The target was a putative bifunctional phosphatase/peptidyl-prolyl cis-trans isomerase from Eubacteriales, possibly just one domain of it, and the binder was a nanobody.

Target sequence: MKRKALFFDIDGTLLVDASKELPKSAAAAITEARRAGHLIFINSGRTRCLMKDVEGKVPVDGYLCGCGTYIEAEGKALLHRKISAKRRMELQRAILACRLDGILEGPKVCTVQVGVSHMEEIEHVKNVVYKNQGLASADWNTEEVDFDKFCVLADENSDAESFLKILAPDMTAIDRGHGLYECVPTGYDKATAMEVILKHYGVAREDSYAFGDSMNDLAMIRYAGNSIIMEKHAKGLEPYATFITKDVEDDGIAWAFEKLHII

Starting nanobody: QVKLQQSGGGLVQPGGSLRLSCAASESIENSFANGWYRQAPGNQRELVATIRRNNRTKYADSVKGRFTISRDNAKNTVYLQMNNLEPGDTAVYYCNLATLFIGLGQRSYWGQGTQVTVSS

Co-folded model of the target and the binder:
């Protein structure tokens, strides 16, 4: 049987929604696939430091982090797209000058602007969403922050138009709706991360399997040779899916592995 | 998993009013944003109104001054009050709830849709 490379998004695909639990059936299926010689990767918008709470839950061969900006296999970094210190300072200052707020997502820690945000949504993110993640804080006007990518939020007082122009050409903003932008180095996404892995291991694209559920998975769902989406998924993925499986809480990963003869 | 149950649509004469409701199965206090969208036959789904956590609102130009979005956190319900309805408002209306999670991933939840028909 030819070696396969399997790529998974985390939330809504591997982990049950808000509970963050990996179903036992999925863990068993992944373990069996690895014993058969197949390669297992997490492919996520999360930067590397945010993988600590899933490490040990999923037996993987590597982590594709930060929308393709950091790629690790067998404990070795294969790619790490660095934003220059000068550019990071420019971006930090531009966020504040344009009256945005957000989170700078680094390889070792995620960093927020010092003090209480003028946006309640950002305070909610800091105190509820990232409650157990250990956020750093810094004065973005004066302190250099190490980050691979970031997310920003605009409100009615923000000058998002000017900020988006400042991002070009080296940074791309992905509109997530409601004033939320995910900002990544141009030319990097979940598909480019897969390409690096496939080339590194000599696995053909036709032997690649991507699992996802949301529009942030679009790049890898379009790219993979075999594209699997969860039962509850973003409609925009449907034209590119080759298989629709059950939801994560209905053993959808294990069911797909059986139906697709991965195990 | 958040489920959204919509109600309140129907047939109305021009100049009339309707109030749409969207009840969430879980607390909406922790939601990032709530919204109403609409889709007429043959058209793409378009934004009608959004409301953010501290009740900041935004409206499509076509509905400003006529529609009001609101929410009641105690009832986990989002509302769209539609006044002075016009035949051009005829569409299926969808409520949306967006949440954030680790890595600032966003998840959207959609209601089942409610038909609004304004007779000509």
């Amino acid at each position: 049987m030819k070696r396969k490379a399997l790529f998974f998004d985390i939330d809504g695909t591997l982990l049950v929604d808000a509970s963050k639990e990996l179903p036992k059936s999925a863990a068993a299926a992944i373990t069996e696939a690895r014993r058969a010689g197949h390669l297992i990767f997490i492919n996520s918008g999360r930067t590397r430091c945010l993988m600590k709470d899933v490490e040990g839950k999923v037996p993987v061969d590597g982590y594709l982090c930060g929308c393709g900006t950091y790629i690790e296999a067998e404990g070795k970094a294969l790619l790490h797209r660095k934003i220059s210190a000068k550019r990071r300072m420019e971006l930090q200052r531009a966020i504040l000058a344009c009256r945005l707020d957000g989170i700078l997502e680094g390889p070792k820690v995620c960093t927020v602007q010092v003090g209480v945000s003028h946006m309640e949504e950002i305070e909610h993110v800091k105190n509820v969403v990232y409650k157990n993640q250990g956020l750093a804080s810094a004065d973005w006007n004066t302190e250099e922050v190490d980050f691979d990518k970031f997310c920003v939020l605009a409100d009615e007082n923000s000058d998002a138009e000017s900020f988006l122009k400042i991002l070009a050409p080296d940074m791309t903003a992905i509109d997530r709706g409601h004033g939320l932008y995910e900002c990544v180095p141009t030319g990097y996404d979940k598909a480019t991360a897969m390409e690096v892995i496939l080339k590194h291991y000599g696995v053909a694209r036709e032997d690649s399997y991507a699992f996802g559920d949301s529009m942030n998975d679009l790049a890898m769902i379009r790219y993979a040779g075999n594209s699997i989406i969860m039962e509850k998924h973003a409609k925009g993925l449907e034209p590119y899916a080759t298989f629709i499986t059950k939801d994560v809480e209905d053993d959808g990963i294990a069911w797909a592995f059986e139906k697709l003869h991965i195990i | 998993q958040v489920k959204l149950q919509q109600s309140g649509g129907g047939l109305v004469q021009p100049g009339g009013s309707l109030r749409l409701s969207c009840a969430a199965s879980e607390s909406i206090e922790n939601s990032f944003a709530n919204g109403w969208y609409r889709q007429a036959p043959g058209n793409q789904r378009e934004l009608v109104a959004t409301i953010r956590r501290n009740n900041r609102t935004k409206y499509a130009d076509s509905v400003k001054g006529r529609f009001t979005i609101s929410r009641d956190n105690a009832k986990n319900t989002v509302y769209l009050q539609m006044n002075n309805l016009e035949p051009g408002d005829t569409a299926v209306y969808y409520c949306n709830l967006a949440t954030l999670f680790i890595g600032l991933g966003q998840r959207s939840y959609w209601g089942q849709g409610t038909q609004v028909t304004v007779s000509s």

The site on the target included a helical stretch from E120 to Y130, strands carrying K149, C151 and L180, and loops bearing H178 and the acidic D11, D17 and D213. Numbering runs sequentially along each chain, not by an antibody scheme.

All structures and binding effects described here were computed, not measured in a laboratory. Each mutant was built on and compared with the template, meaning the best nanobody so far.

## Mutant 1: R53Y

In CDR2, R53 lay against the target's E121 and H124. Tyrosine there was predicted to bind worse. It kept those neighbours and hydrogen-bonded to the target's E120 backbone, but nanobody R52 lost its bond to the target's A154. Removing a positive charge beside glutamates may also have mattered.

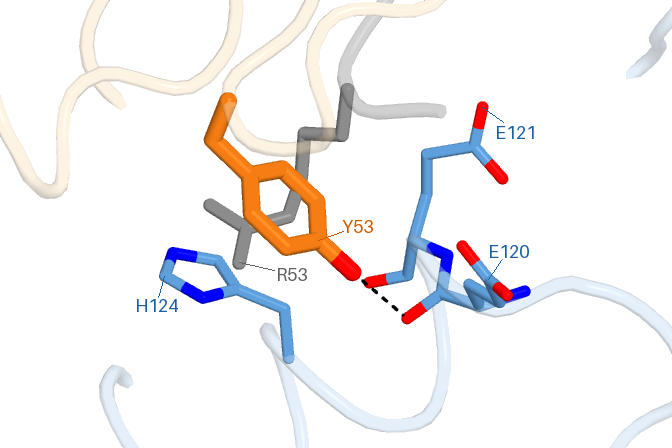
R53Y beside target E120, E121 and H124, with the old side chain gray, the new one orange and target residues blue. Here and below, any dashes link polar atoms that lie close in one sampled model; the discussion ignores those that don't recur across predictions.

## Mutant 2: N30W, L104R

N30 in CDR1 touched the target's H124, while L104 in CDR3 sat among its I103, V125, Y130 and C151. The pair was expected to hurt. The nanobody shifted, bringing W30 to the target's V129 and R104 near its K20 and R46. Leaving a hydrophobic patch for like-charged neighbours was a plausible cost.

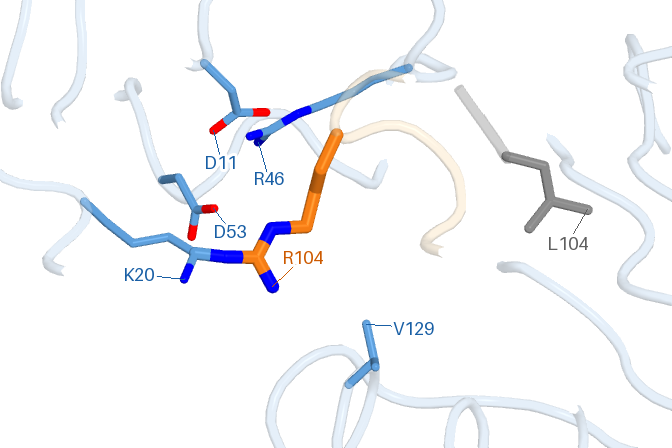
L104R near target D11, K20 and R46, with the old binder laid onto the new pose.

## Mutant 3: R53Y, R107Y

Alongside the change at R53, this mutant replaced R107 of CDR3, which formed salt bridges with the target's D17 and D213. A large predicted loss followed. No reliable pose emerged, so the new contacts were unknown, though tyrosine could not have supplied arginine's charge.

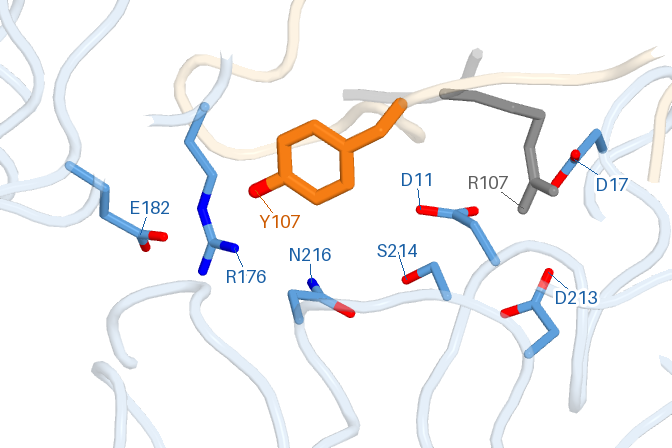
R107Y with target D11, D17 and D213.

## Mutant 4: R53Y, I102L, G103S

R53Y was joined by mutations at I102, which touched the target's R46, L50, V129, Y130 and Q133, and G103, whose backbone bonded to Y130. Predicted binding stayed about level. L102 moved into the patch around the target's V125 and C151, and S103 hydrogen-bonded to its E105 and K149. Gains and losses in the rearranged loop may have cancelled.

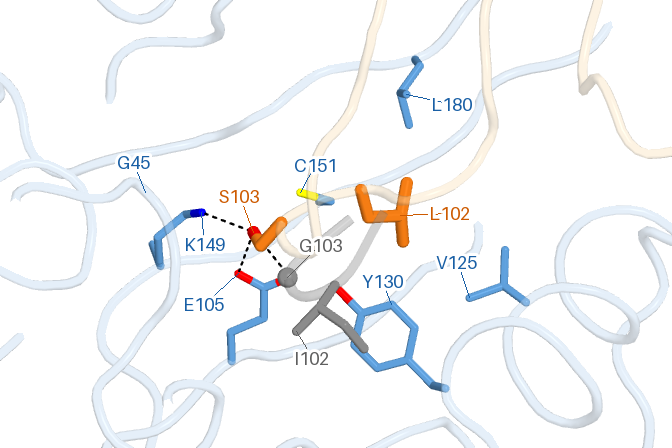
I102L and G103S near target E105, Y130, K149 and C151, with the old binder laid onto the new pose.

## Mutant 5: F32Y, L104W, Q106D

F32 in CDR1 rested on the target's E121, L153, H178 and L180. L104 occupied the hydrophobic patch, and Q106 bonded to the target's R176 backbone. The predicted effect was roughly neutral. Y32 added a hydrogen bond to the target's G177, W104 reached more of the patch, and D106 formed a salt bridge with R176. These richer contacts brought no evident advantage.

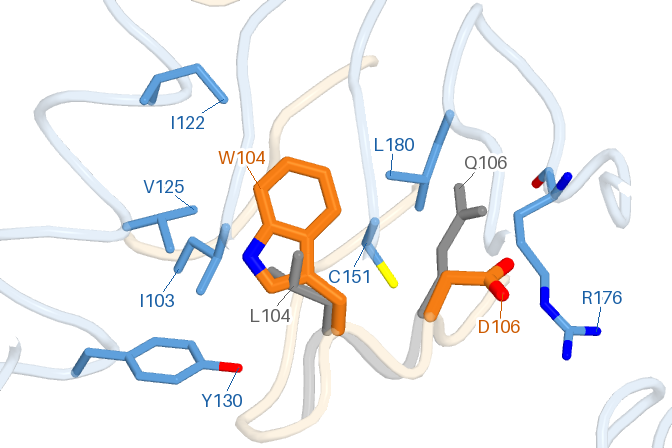
L104W and Q106D with target V125, Y130, C151 and R176.

## Mutant 6: R52H

R52 in CDR2 formed a salt bridge with the target's E121 and bonded to its backbone at A154 and H178. Histidine was expected to hurt. It still touched E121 and H178, but lost the salt bridge and backbone bonds, probably because it is shorter and mostly uncharged.

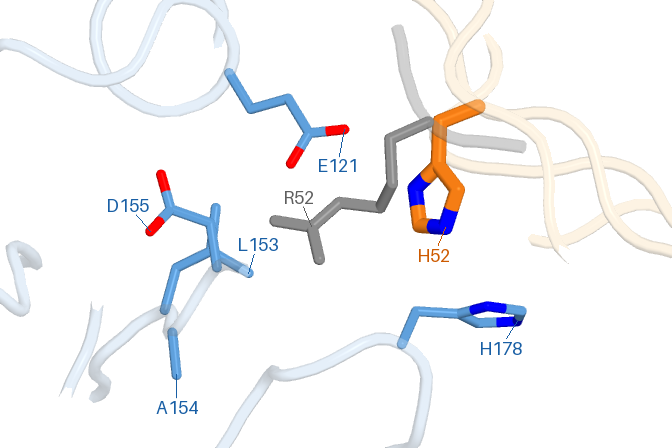
R52H with target E121, A154 and H178.

## Mutant 7: S31I, R53Y, I102L

S31 in CDR1 had no stable partner, R53 lay against the target's E121 and H124, and I102 spanned its R46 to Q133 surface. This mutant was predicted to bind better and became the template. The I31 backbone bonded to the target's H124, Y53 leaned on that histidine, and L102 kept most of isoleucine's neighbours. Nanobody E29 also gained a salt bridge with the target's K131. Since R53Y alone had been a predicted loss, the benefit probably depended on its companions.

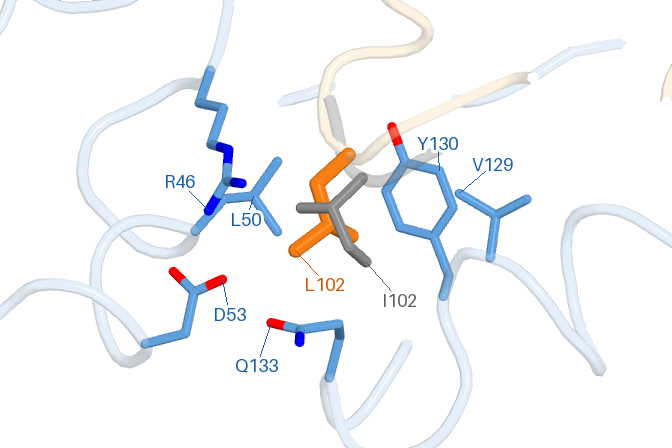
I102L with target R46, V129, Y130 and Q133.

## Mutant 8: L102N, R107Y, Y109F

In CDR3, L102 touched the target's R46, V129, Y130 and Q133, R107 paired with its D17 and D213, and Y109 hydrogen-bonded to D17. Binding was predicted to be much worse. N102 bonded to the target's Q133 but left V129 and Y130, Y107 turned to its N216, and F109 found no lasting partner. Lost hydrophobic packing and lost bonds to the aspartates could both have contributed.

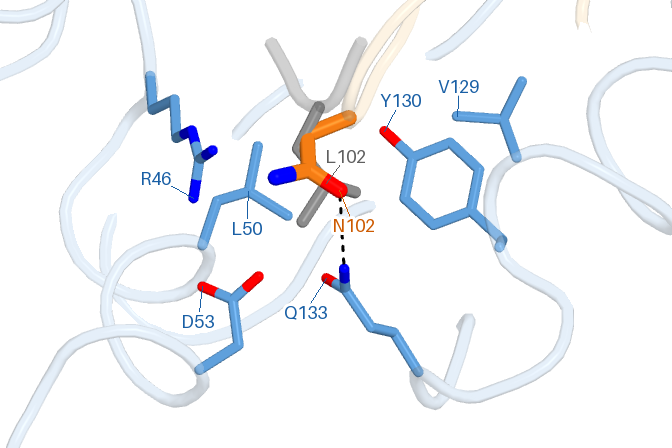
L102N with target R46, V129, Y130 and Q133.

## Mutant 9: K58R, G103A, Y109L

K58 in CDR2 had no regular contact, G103 bonded through its backbone to the target's Y130 and K149, and Y109 bonded to its D17. The result was a predicted loss. R58 remained unengaged, A103 met the target's G45 and R46 while losing K149, and L109 only grazed its K232. Either lost hydrogen bond might have been responsible.

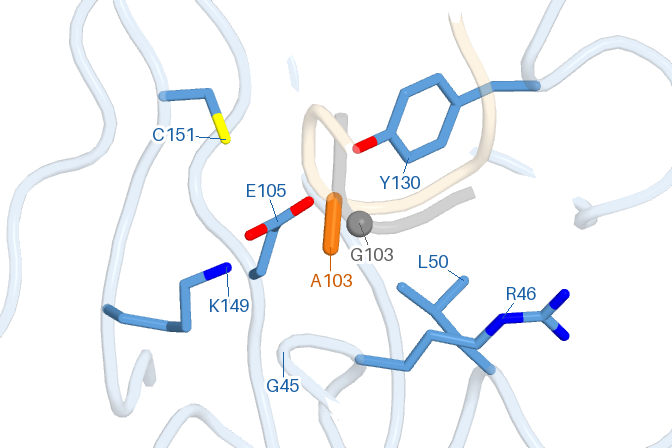
G103A with target G45, R46, Y130 and K149.

## Mutant 10: F32L, S108D

F32 lay on the target's L153, H178 and L180, while S108 in CDR3 had no consistent partner. The pair was expected to help and was carried forward. L32 touched only H178, and D108 remained free. Elsewhere, nanobody L100 gained the target's V129 and L102 its L50. The smaller residue at 32 may have let the loops settle, but neither mutation was tested alone.

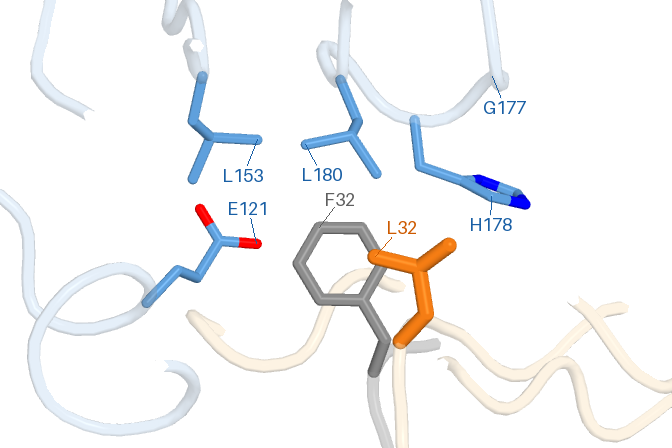
F32L with target L153, H178 and L180.

## Mutant 11: G103S

In this template, G103 only brushed the target's G45, R46, K149 and E182. Serine was predicted to bind worse. It hydrogen-bonded to the target's E105 and Y130, yet nanobody R52 and Y53 lost bonds to A154 and H124. Fitting a side chain here may have unsettled other contacts, a cost perhaps offset by the rearrangement in mutant 4.

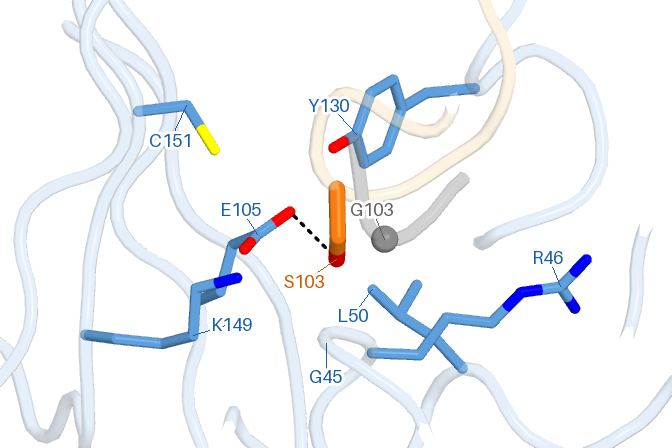
G103S with target R46, E105 and Y130.

## Mutant 12: R52L, R107Y

R52 held the target's E121, A154 and H178, and R107 formed a salt bridge with its D17. Replacing both was expected to hurt badly. L52 scarcely reached E121, and Y107 merely rested on the target's D11. Charge pairing had gone from separate parts of the interface, the likeliest explanation.

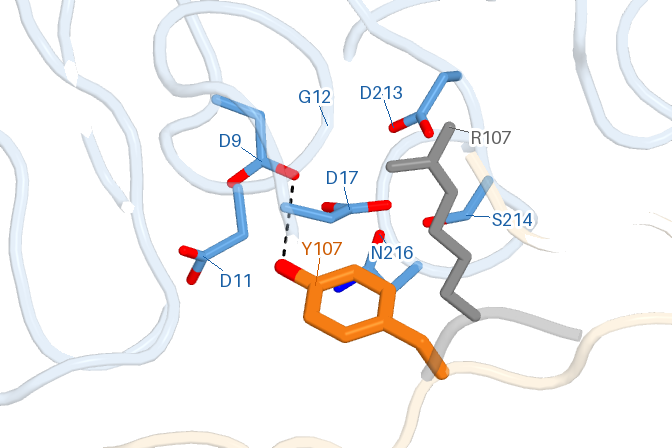
R107Y with target D11, D17 and D213.

## Mutant 13: L104A

By now L104 touched the target's C151 and E182. Alanine gave a predicted gain, and this mutant became the template. A104 kept only E182, while the neighbouring G103 backbone regained bonds to the target's Y130 and K149. The small side chain may have let this loop seat better, although tryptophan had been tolerated in the different setting of mutant 5.

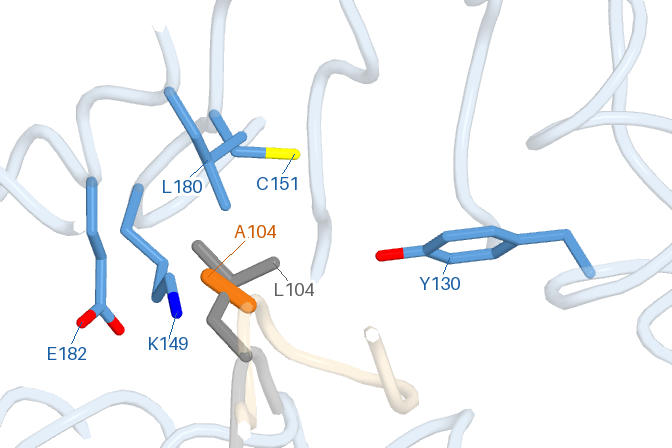
L104A with target Y130, K149, C151 and E182.

## Mutant 14: F101R

F101 in CDR3 rested on the target's D11. Arginine left predicted binding essentially unchanged, so the template stayed. R101 kept D11 and added salt bridges to D17 and D213, while nanobody R107 lost its packing against D17. The arginines may simply have competed for the same acids.

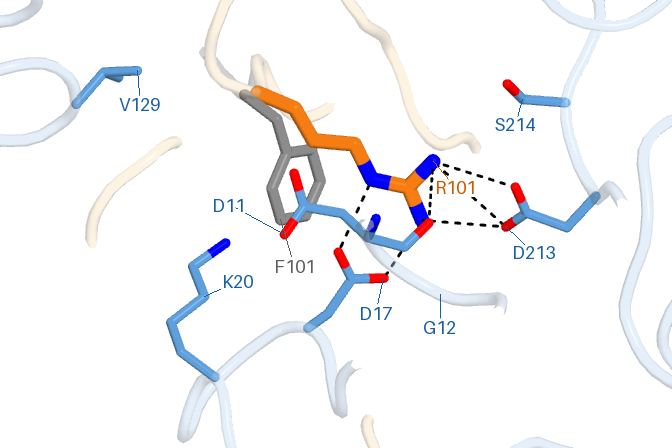
F101R with target D11, D17 and D213.

## Mutant 15: G103A

The G103 backbone bonded to the target's Y130 and K149. Adding a methyl group produced a large predicted loss. A103 kept K149 but lost Y130 and lay against the target's R46, which nanobody L102 no longer touched. As with serine, the loop seemed to need glycine's small size or backbone freedom.

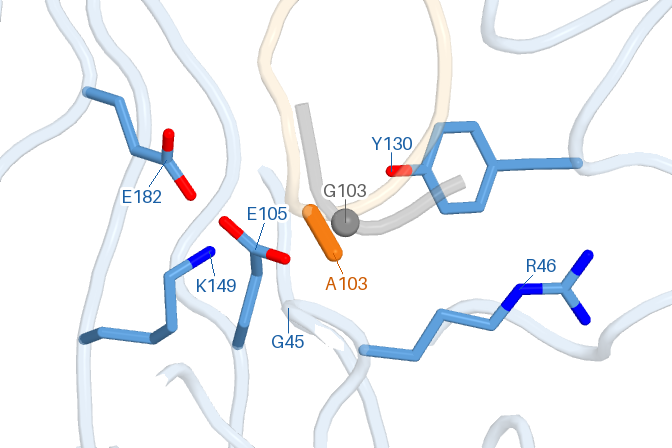
G103A with target R46, Y130 and K149.

## Mutant 16: A33T, F101R, Q106D

A33 in CDR1 touched the target's H178, F101 its D11, and Q106 its R176 backbone. The mutant was predicted to bind far worse. R101 and D106 formed salt bridges as before, but T33 hardly met H178, and nanobody R52 lost its bonds to the target's A154 and H178. The other mutations had each appeared in neutral mutants, making threonine's branched side chain a suspect, though an unproven one.

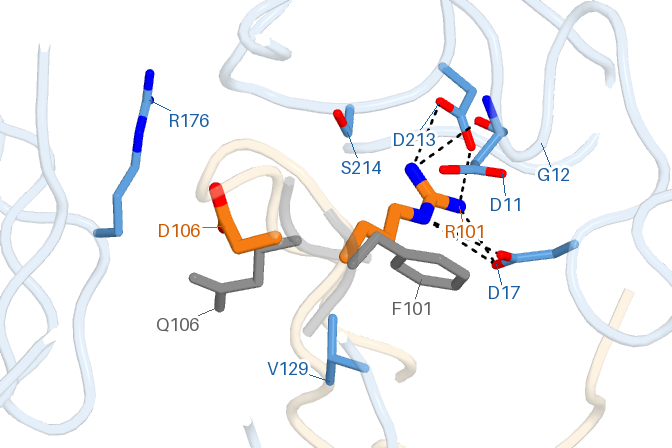
F101R and Q106D with target D11, D17, R176 and D213.

## What the predictions favored

Mutant 13 was the best overall, carrying S31I, F32L, R53Y, I102L, L104A and S108D. It was predicted to bind far better than the starting nanobody, with a confidently modelled interface.

Final nanobody: QVKLQQSGGGLVQPGGSLRLSCAASESIENILANGWYRQAPGNQRELVATIRYNNRTKYADSVKGRFTISRDNAKNTVYLQMNNLEPGDTAVYYCNLATLFLGAGQRDYWGQGTQVTVSS

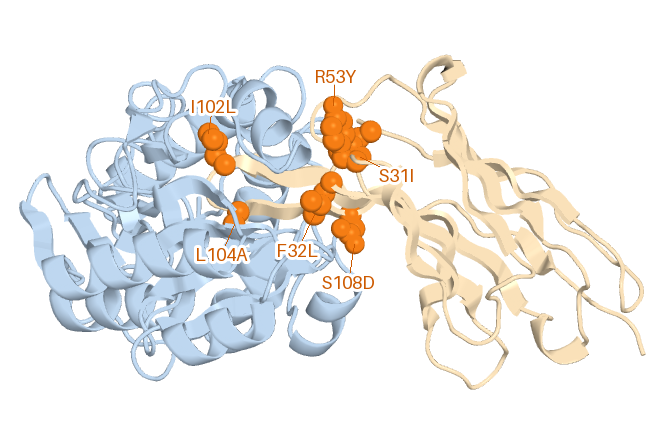
The whole final complex, with the target pale blue, the binder pale orange and side chains differing from the start as orange spheres.

The predictions favored arginine at nanobody position 52, facing the target's E121 and nearby backbone, and at 107, facing its D17 and D213. Every mutant replacing either was a predicted loss, although R107 was never changed alone. Nanobody R56 and Y109 supplied further bonds to the target's acidic loops.

In CDR3, the models preferred hydrophobic residues at 100 and 102 against the target's V129 and its neighbours, glycine at 103 with its backbone facing Y130 and K149, and a small alanine at 104. L32 and A33 suited the target's H178, and Y53 suited H124, though the evidence for these came from combinations.

The changes to avoid, by these predictions, were removing the key arginines and adding a side chain at 103, and probably also a polar residue at 102 or a positive charge at 104. Extra salt bridges or bulkier packing did not by themselves promise a gain.